# A helical minibinder on a eukaryotic acetyltransferase

Target acetyltransferase: MTASHSSAGRYILTSVALFTAIAPFVADFNTTHIYNPSWPAHAKFHNGQTMSMGVFLGLSTLYYTWRTPATPDTLFTATMLATAYYITLLSSWFYPGAKPGPEDSPDDFSQLWPSLGIFALSAGAHVLERKRIRGMKTE

Starting binder, 78 residues: HDDDDDDDDDDEKAFFKFLFHLAKAAMKKVVDRNNKRGGDGDSDIFLKIAQLFLSFFKFAIDELVKDDDEEERRRERR

This is the structural model for those sequences.
């Protein structure tokens, strides 16, 4: 990259935030989850909580990613918020009786590779943005 | 580590180390599941993708530690 326009970290975090706000609805707001007639009503209630948490975390990530002045604290807050959905997702399989996959393939943990991708992207974005913030202090 | 010499950097390092341990625990659970099935765990393309992302995640953590060491050297010059 010949021009040092150090927005790359913020654009990556923005992409993570948008994915977190939208992807749970794509995955769950259909007949496999929220409209599944075999699901207990209370499970649907918690599924709604999960989708709404994705929106909350995505919006909060966007807010802190672009908040000015950019500081190490605003960046760390954005990174924590960007990863929180996936931290809690990965923790879910450790609960008794919980299965990561659907009824016809309950042990299929297809969410693992996207979750680790988000961790990798968020960490990379954090490194890039931290360098930008430290560079601003030396101008 | 609860040393107060460099609290801001310690919080970030602790957070990313926690994420790395969580990621490894999740990976182990998938690998153990695949071995239990007696299947071709090594041929699972998604597991290989996950392993690649875990490696990149480790690289990013190491870069964060390296950046902290450089900043500490700058402060020592003042």
């Amino acid at each position: 990259m010949t021009a040092s326009h150090s927005s790359a970290g913020r654009y990556i975090l923005t992409s993570v935030a948008l994915f977190t706000a939208i992807a749970p609805f794509v995955a769950d707001f259909n007949t496999t989850h929220i409209y599944n007639p075999s699901w207990p009503a209370h499970a649907k209630f918690h599924n709604g909580q999960t989708m709404s948490m994705g929106v909350f975390l995505g919006l909060s990530t966007l807010y802190y990613t672009w908040r000015t002045p950019a500081t190490p604290d605003t960046l760390f807050t954005a990174t924590m918020l960007a990863t929180a959905y996936y931290i809690t997702l990965l923790s879910s399989w450790f609960y008794p009786g919980a299965k990561p996959g659907p009824e016809d393939s309950p042990d299929d943990f297809s969410q693992l590779w996207p979750s680790l991708g988000i961790f990798a992207l968020s960490a990379g974005a954090h490194v890039l943005e931290r360098k930008r913030i430290r560079g601003m202090k030396t101008e | 580590h609860d040393d107060d010499d460099d609290d801001d950097d310690d919080d970030e390092k602790a957070f990313f180390k926690f994420l790395f341990h969580l990621a490894k625990a999740a990976m182990k659970k998938v690998v153990d599941r695949n071995n239990k099935r007696g299947g071709d765990g090594d041929s699972d393309i998604f597991l290989k993708i996950a392993q690649l992302f875990l490696s990149f995640f480790k690289f990013a953590i190491d870069e964060l530690v390296k950046d902290d060491d450089e900043e500490e050297r700058r402060r020592e010059r003042r």

The site was a largely helical, hydrophobic face of the target, with W113 and an acidic loop (D107, D108) toward one end and H126, R130 and R134 at the other. The binder laid two helices across it. No experiment underlies this account: structures and binding outcomes alike were computed. Each candidate was compared with its parent, the best design up to that point.

## Position 53 and the basic end

According to the structural model, changing F to N at position 53 increased binding. In binder helix 2, the phenylalanine had rested against target W113, L116 and G117. Asparagine kept the last two contacts and hydrogen-bonded to the W113 backbone, suggesting that a small polar group suited this spot better than a large ring. This candidate became the parent.

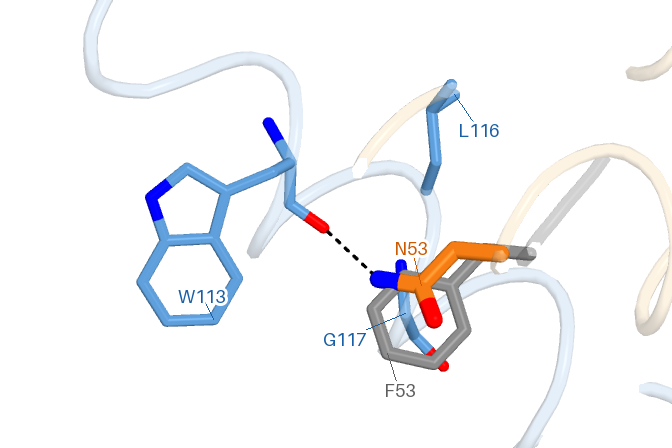
F to N at position 53 beside target W113, L116 and G117, with the old side chain gray, the new one orange and the target's residues blue. These views use one predicted model apiece and draw its polar contacts as dashes; the text follows the consensus of the predictions, so the two can differ.

With E to T at position 12 and D to Q at position 68, the binder was predicted to hold the target about as firmly. Threonine in helix 1 still touched target H126 but lost the hydrogen bond to it, the F76 contact and a salt bridge to R130. Glutamine in helix 2 gave up bridges to target R130 and R134. New contacts from binder D5 and D8 near target P72 may have compensated. The parent was retained.

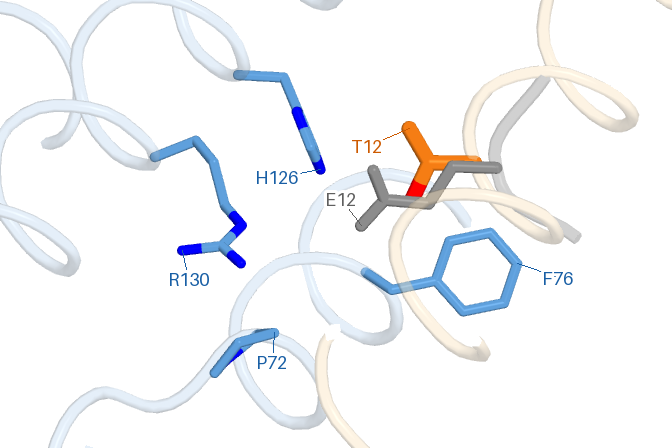
E to T at position 12, with target P72, F76, H126 and R130.

## The hydrophobic center and the W113 flank

Introduced together, L to R at position 22 and I to V at position 49 severely impaired predicted binding. L22 in helix 1 had lain against target I87 and L90, and I49 in helix 2 against target W113. No reliable pose emerged, and the pair was dropped. A charge forced among aliphatic side chains was a plausible cause, though neither change was tested alone.

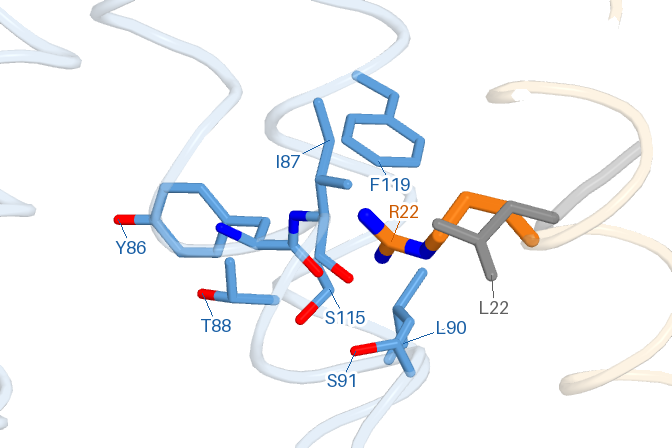
L to R at position 22, laid onto the parent's pose near target I87, L90 and F119.

The next candidate carried L to V at position 19 and A to T at position 23, and modelled binding fell sharply. In the parent's helix 1, L19 reached target T83, I87 and F119, while A23 met F119. The candidate could not be placed with confidence and was discarded. Both new residues branch close to the backbone, which is unfavorable in helices and may have spoiled a close fit.

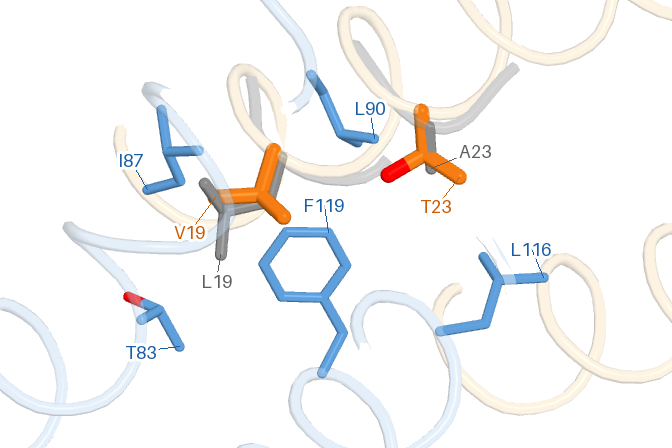
L to V at position 19 and A to T at position 23, with target T83, I87 and F119.

For F to H at position 46 with I to K at position 49, the prediction was enhanced binding. Both helix 2 positions touched target W113 before and after, so the contacts did not explain the gain. Histidine and lysine can lie against an indole ring while tolerating water, which perhaps suited this edge. Both changes passed into the new parent.

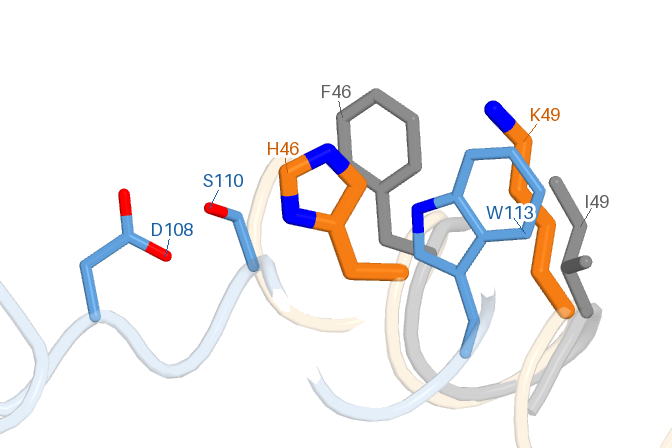
F to H at position 46 and I to K at position 49, with target D108, S110 and W113.

## The ends and the rim

In the model, V to A at position 30 with L to Y at position 64 increased binding. Alanine in helix 1 gave up valine's packing against target F109 and L112, only grazing W93 and L112. Tyrosine in helix 2 lost a backbone hydrogen bond to target R130 but spanned H126, V127 and R130. Nearby, target R134 exchanged salt bridges with binder D9 and D68 for one with E71. The broader ring may have helped, but the credit could not be divided. This became the parent.

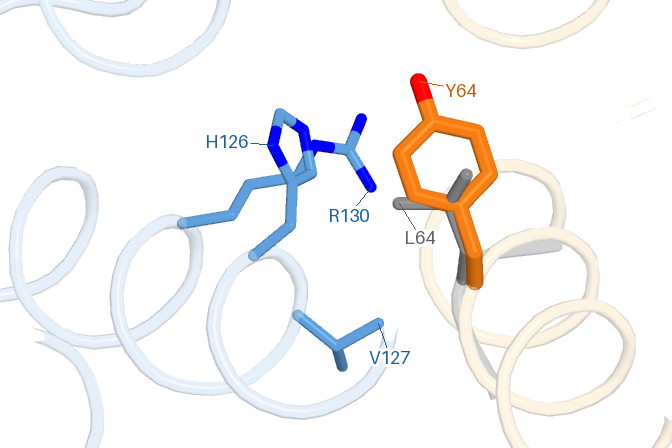
L to Y at position 64, with target H126, V127 and R130.

With D to G at position 9 and A to S at position 26, both in helix 1, the binder was expected to hold the target about as firmly. Glycine removed a salt bridge to target R130, and serine only brushed target L90, where alanine had packed. The bridge appeared dispensable, but the changes were not kept.

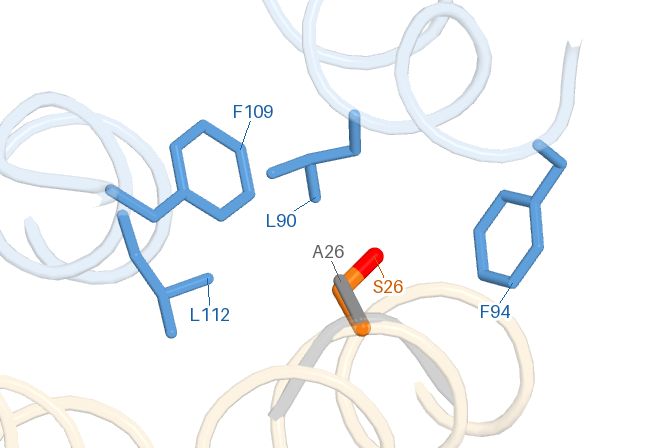
A to S at position 26, with target L90, F94, F109 and L112.

Introducing S to N at position 43 and E to R at position 72 had no appreciable effect on predicted binding. Serine in helix 2 had scarcely reached target D108, whereas asparagine touched F109 and hydrogen-bonded to the backbone of D107 and F109. Binder position 72 had no lasting contact in either form. The parent stood.

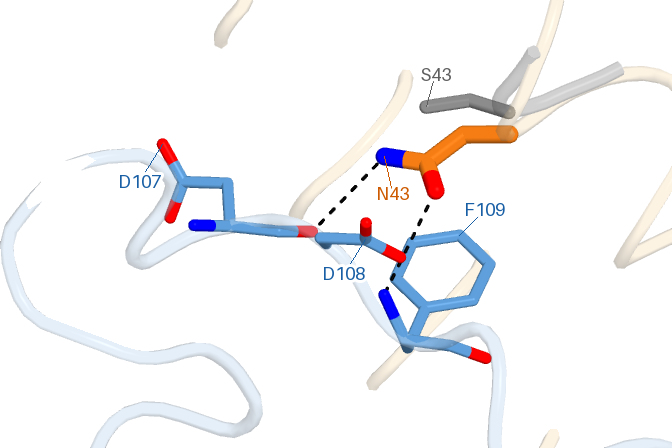
S to N at position 43, with target D107, D108 and F109.

When D to R at position 11 accompanied E to R at position 72, modelled binding held steady. Position 11 in helix 1 only skimmed target F76 with either charge, and position 72 again stayed clear. Binder R33 lost its salt bridge to target D107 without evident cost. Neither reversal was adopted.

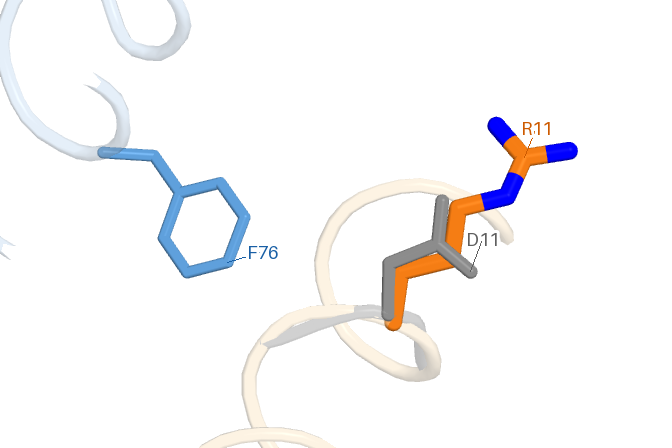
D to R at position 11, with target F76.

For E to D at position 12, the prediction was essentially unchanged binding. The shorter acid kept the hydrogen bond to target H126 but no longer reached F76, suggesting that this packing mattered little. The parent kept its glutamate.

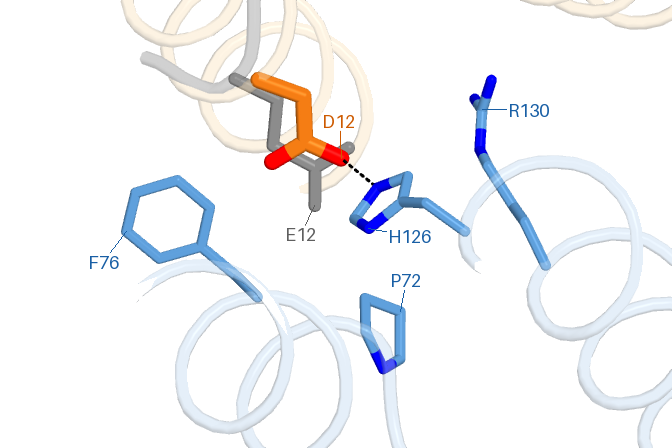
E to D at position 12, with target P72, F76, H126 and R130.

According to the model, D to N at position 9 with F to Y at position 56 left binding about the same. Asparagine replaced the salt bridge to target R130 with a hydrogen bond. Either ring at position 56, in helix 2, hardly met target A120, so the added hydroxyl probably had little to act on. Neither change was kept.

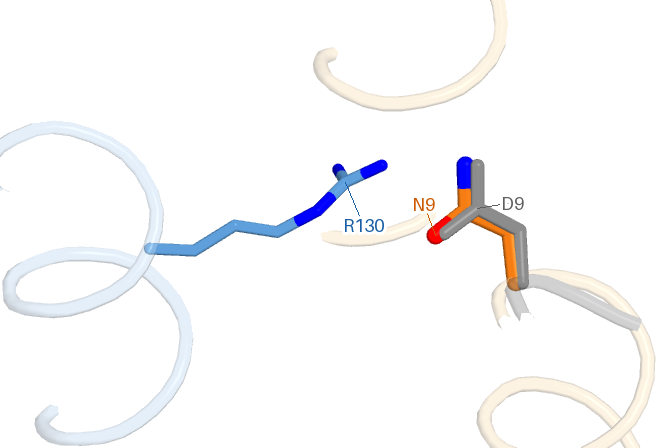
D to N at position 9, with target R130.

With S to N at position 43 alone, the binder was predicted to hold the target just about as firmly. The hydrogen bonds to the backbone of target D107 and F109 reappeared, yet serine stayed in the parent. On a loop at the rim, such bonds may merely have replaced bonds to water.

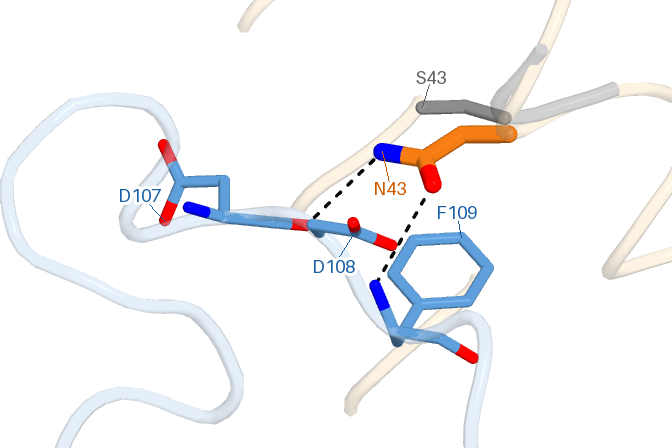
S to N at position 43 as a single change, with target D107, D108 and F109.

## Along binder helix 2

Introducing F to P at position 57 greatly impaired predicted binding. The phenylalanine had covered target F119, A120 and A123, while proline made no stable contact. The pose shifted, and binder L19 and A23 lost contacts with target T83 and F119, respectively. Proline both removed the ring and probably distorted the helix. It was rejected.

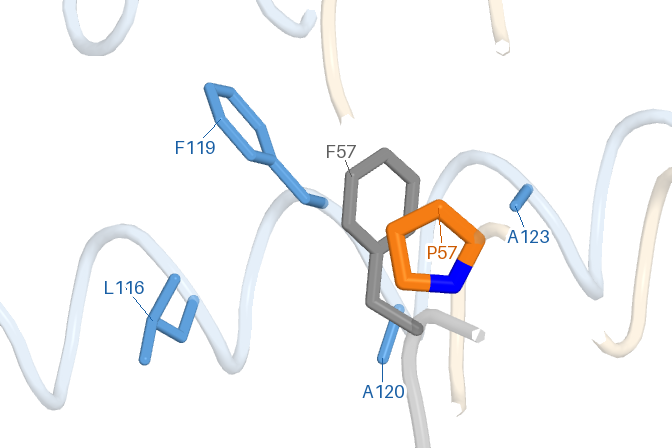
F to P at position 57, with target L116, F119, A120 and A123.

With N to I at position 53 and Y to F at position 64, modelled binding dropped steeply. Isoleucine touched target W113, L116 and G117 but could not make asparagine's backbone hydrogen bond. Phenylalanine kept tyrosine's neighbors without its hydroxyl, and binder D67 lost a salt bridge to target R130. The result agreed with the earlier preference for asparagine, although either change could have contributed. The parent was retained.

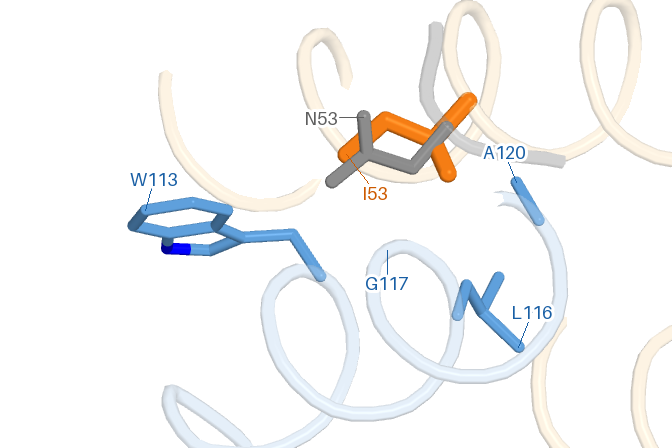
N to I at position 53, with target W113, L116, G117 and A120.

For R to N at position 37 with H to F at position 46, the prediction was little change in binding. Asparagine in helix 1 hydrogen-bonded to target D107, which arginine had leaned on. The restored phenylalanine met target S110 and W113, as histidine had. This hinted that K49 mattered more to the earlier gain, though the change at 37 clouded the comparison. Neither change was kept.

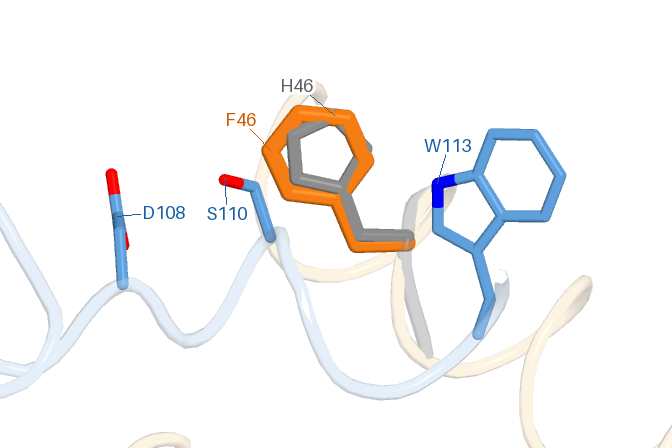
H to F at position 46, with target D108, S110 and W113.

In the model, E to D at position 71 left binding effectively unaltered. Both acids packed against target R134 and formed a salt bridge with it, the flexible arginine presumably absorbing the difference in length. Glutamate remained.

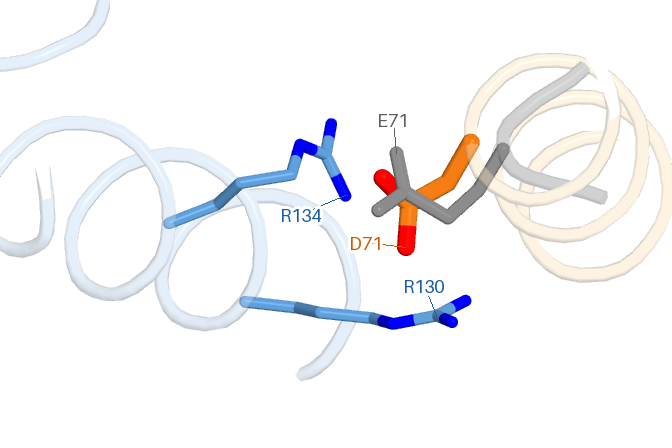
E to D at position 71, with target R130 and R134.

With E to T at position 12 and H to K at position 46, the binder was expected to hold the target about as firmly. Lysine kept target S110 and W113 and added a salt bridge to D108. At the other end, threonine lost the hydrogen bond to target H126, and binder D67 lost bridges to target R130 and R134. Gains and losses may have cancelled, and the parent stood.

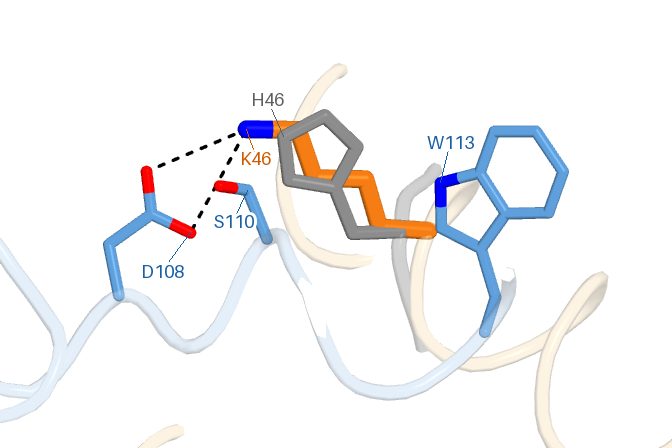
H to K at position 46, with target D108, S110 and W113.

## Around target L90 and A120

Introduced together, A to R at position 26 and F to W at position 57 severely impaired predicted binding. A26 had sat against target L90, and F57 against target F119, A120 and A123. No dependable pose was found, and the pair was discarded. Either larger side chain might have crowded the interface, and arginine also brought charge to a nonpolar patch.

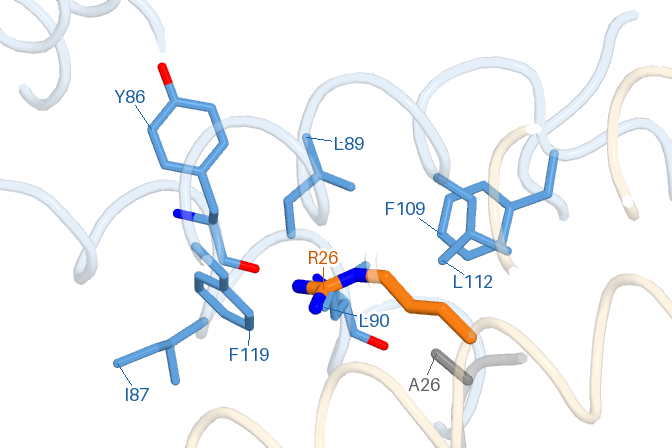
A to R at position 26, laid onto the parent's pose near target L90, F109 and L112.

With L to A at position 22 and F to H at position 56, modelled binding held steady. Alanine lost target I87 and only grazed L90, while histidine remained as marginal to target A120 as phenylalanine had been. Leucine's bulk thus seemed unnecessary, so any harm from arginine here probably came from added size or charge. The parent was kept.

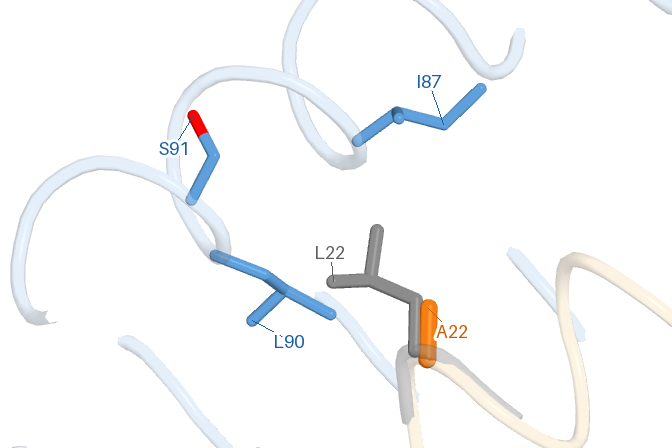
L to A at position 22, with target I87, L90 and S91.

## The interface as a whole

The best design overall: HDDDDDDDDDDEKAFFKFLFHLAKAAMKKAVDRNNKRGGDGDSDIHLKKAQLNLSFFKFAIDEYVKDDDEEERRRERR

It carried A30, H46, K49, N53 and Y64, and was predicted to bind far better than the starting binder, with a confidently modelled interface.

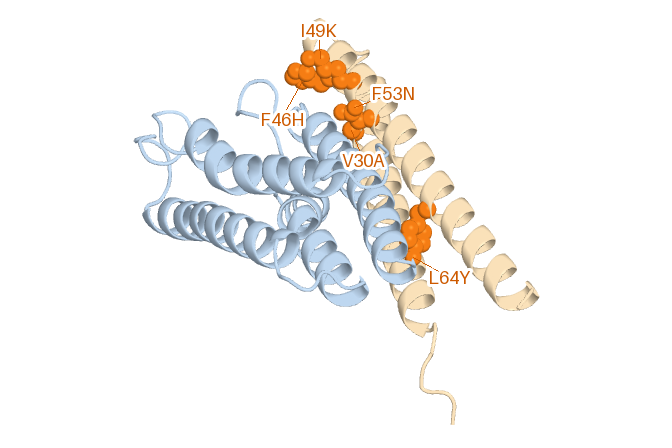
The final complex, with the target pale blue, the binder pale orange and the side chains that differ from the start as orange spheres.

The predictions favored a hydrophobic center, with binder L19, A23 and F57 gathered around target F119. Binder F15, F16 and F18 extended this surface but were never varied. Small residues sufficed at binder positions 22 and 26, opposite target L90.

Near target W113, the predictions favored polar side chains, most clearly N53 with its backbone hydrogen bond. K49 arrived together with H46, and position 46 also accepted phenylalanine or lysine. Y64, favored in combination with A30, covered target H126, V127 and R130. Binder acids complemented target R130 and R134, but individual salt bridges and extra rim hydrogen bonds made little predicted difference.

The predictions argued against proline at position 57 and, from paired changes only, against arginine at 22 or 26, tryptophan at 57, β-branched residues at 19 and 23, and stripping the polar groups from positions 53 and 64.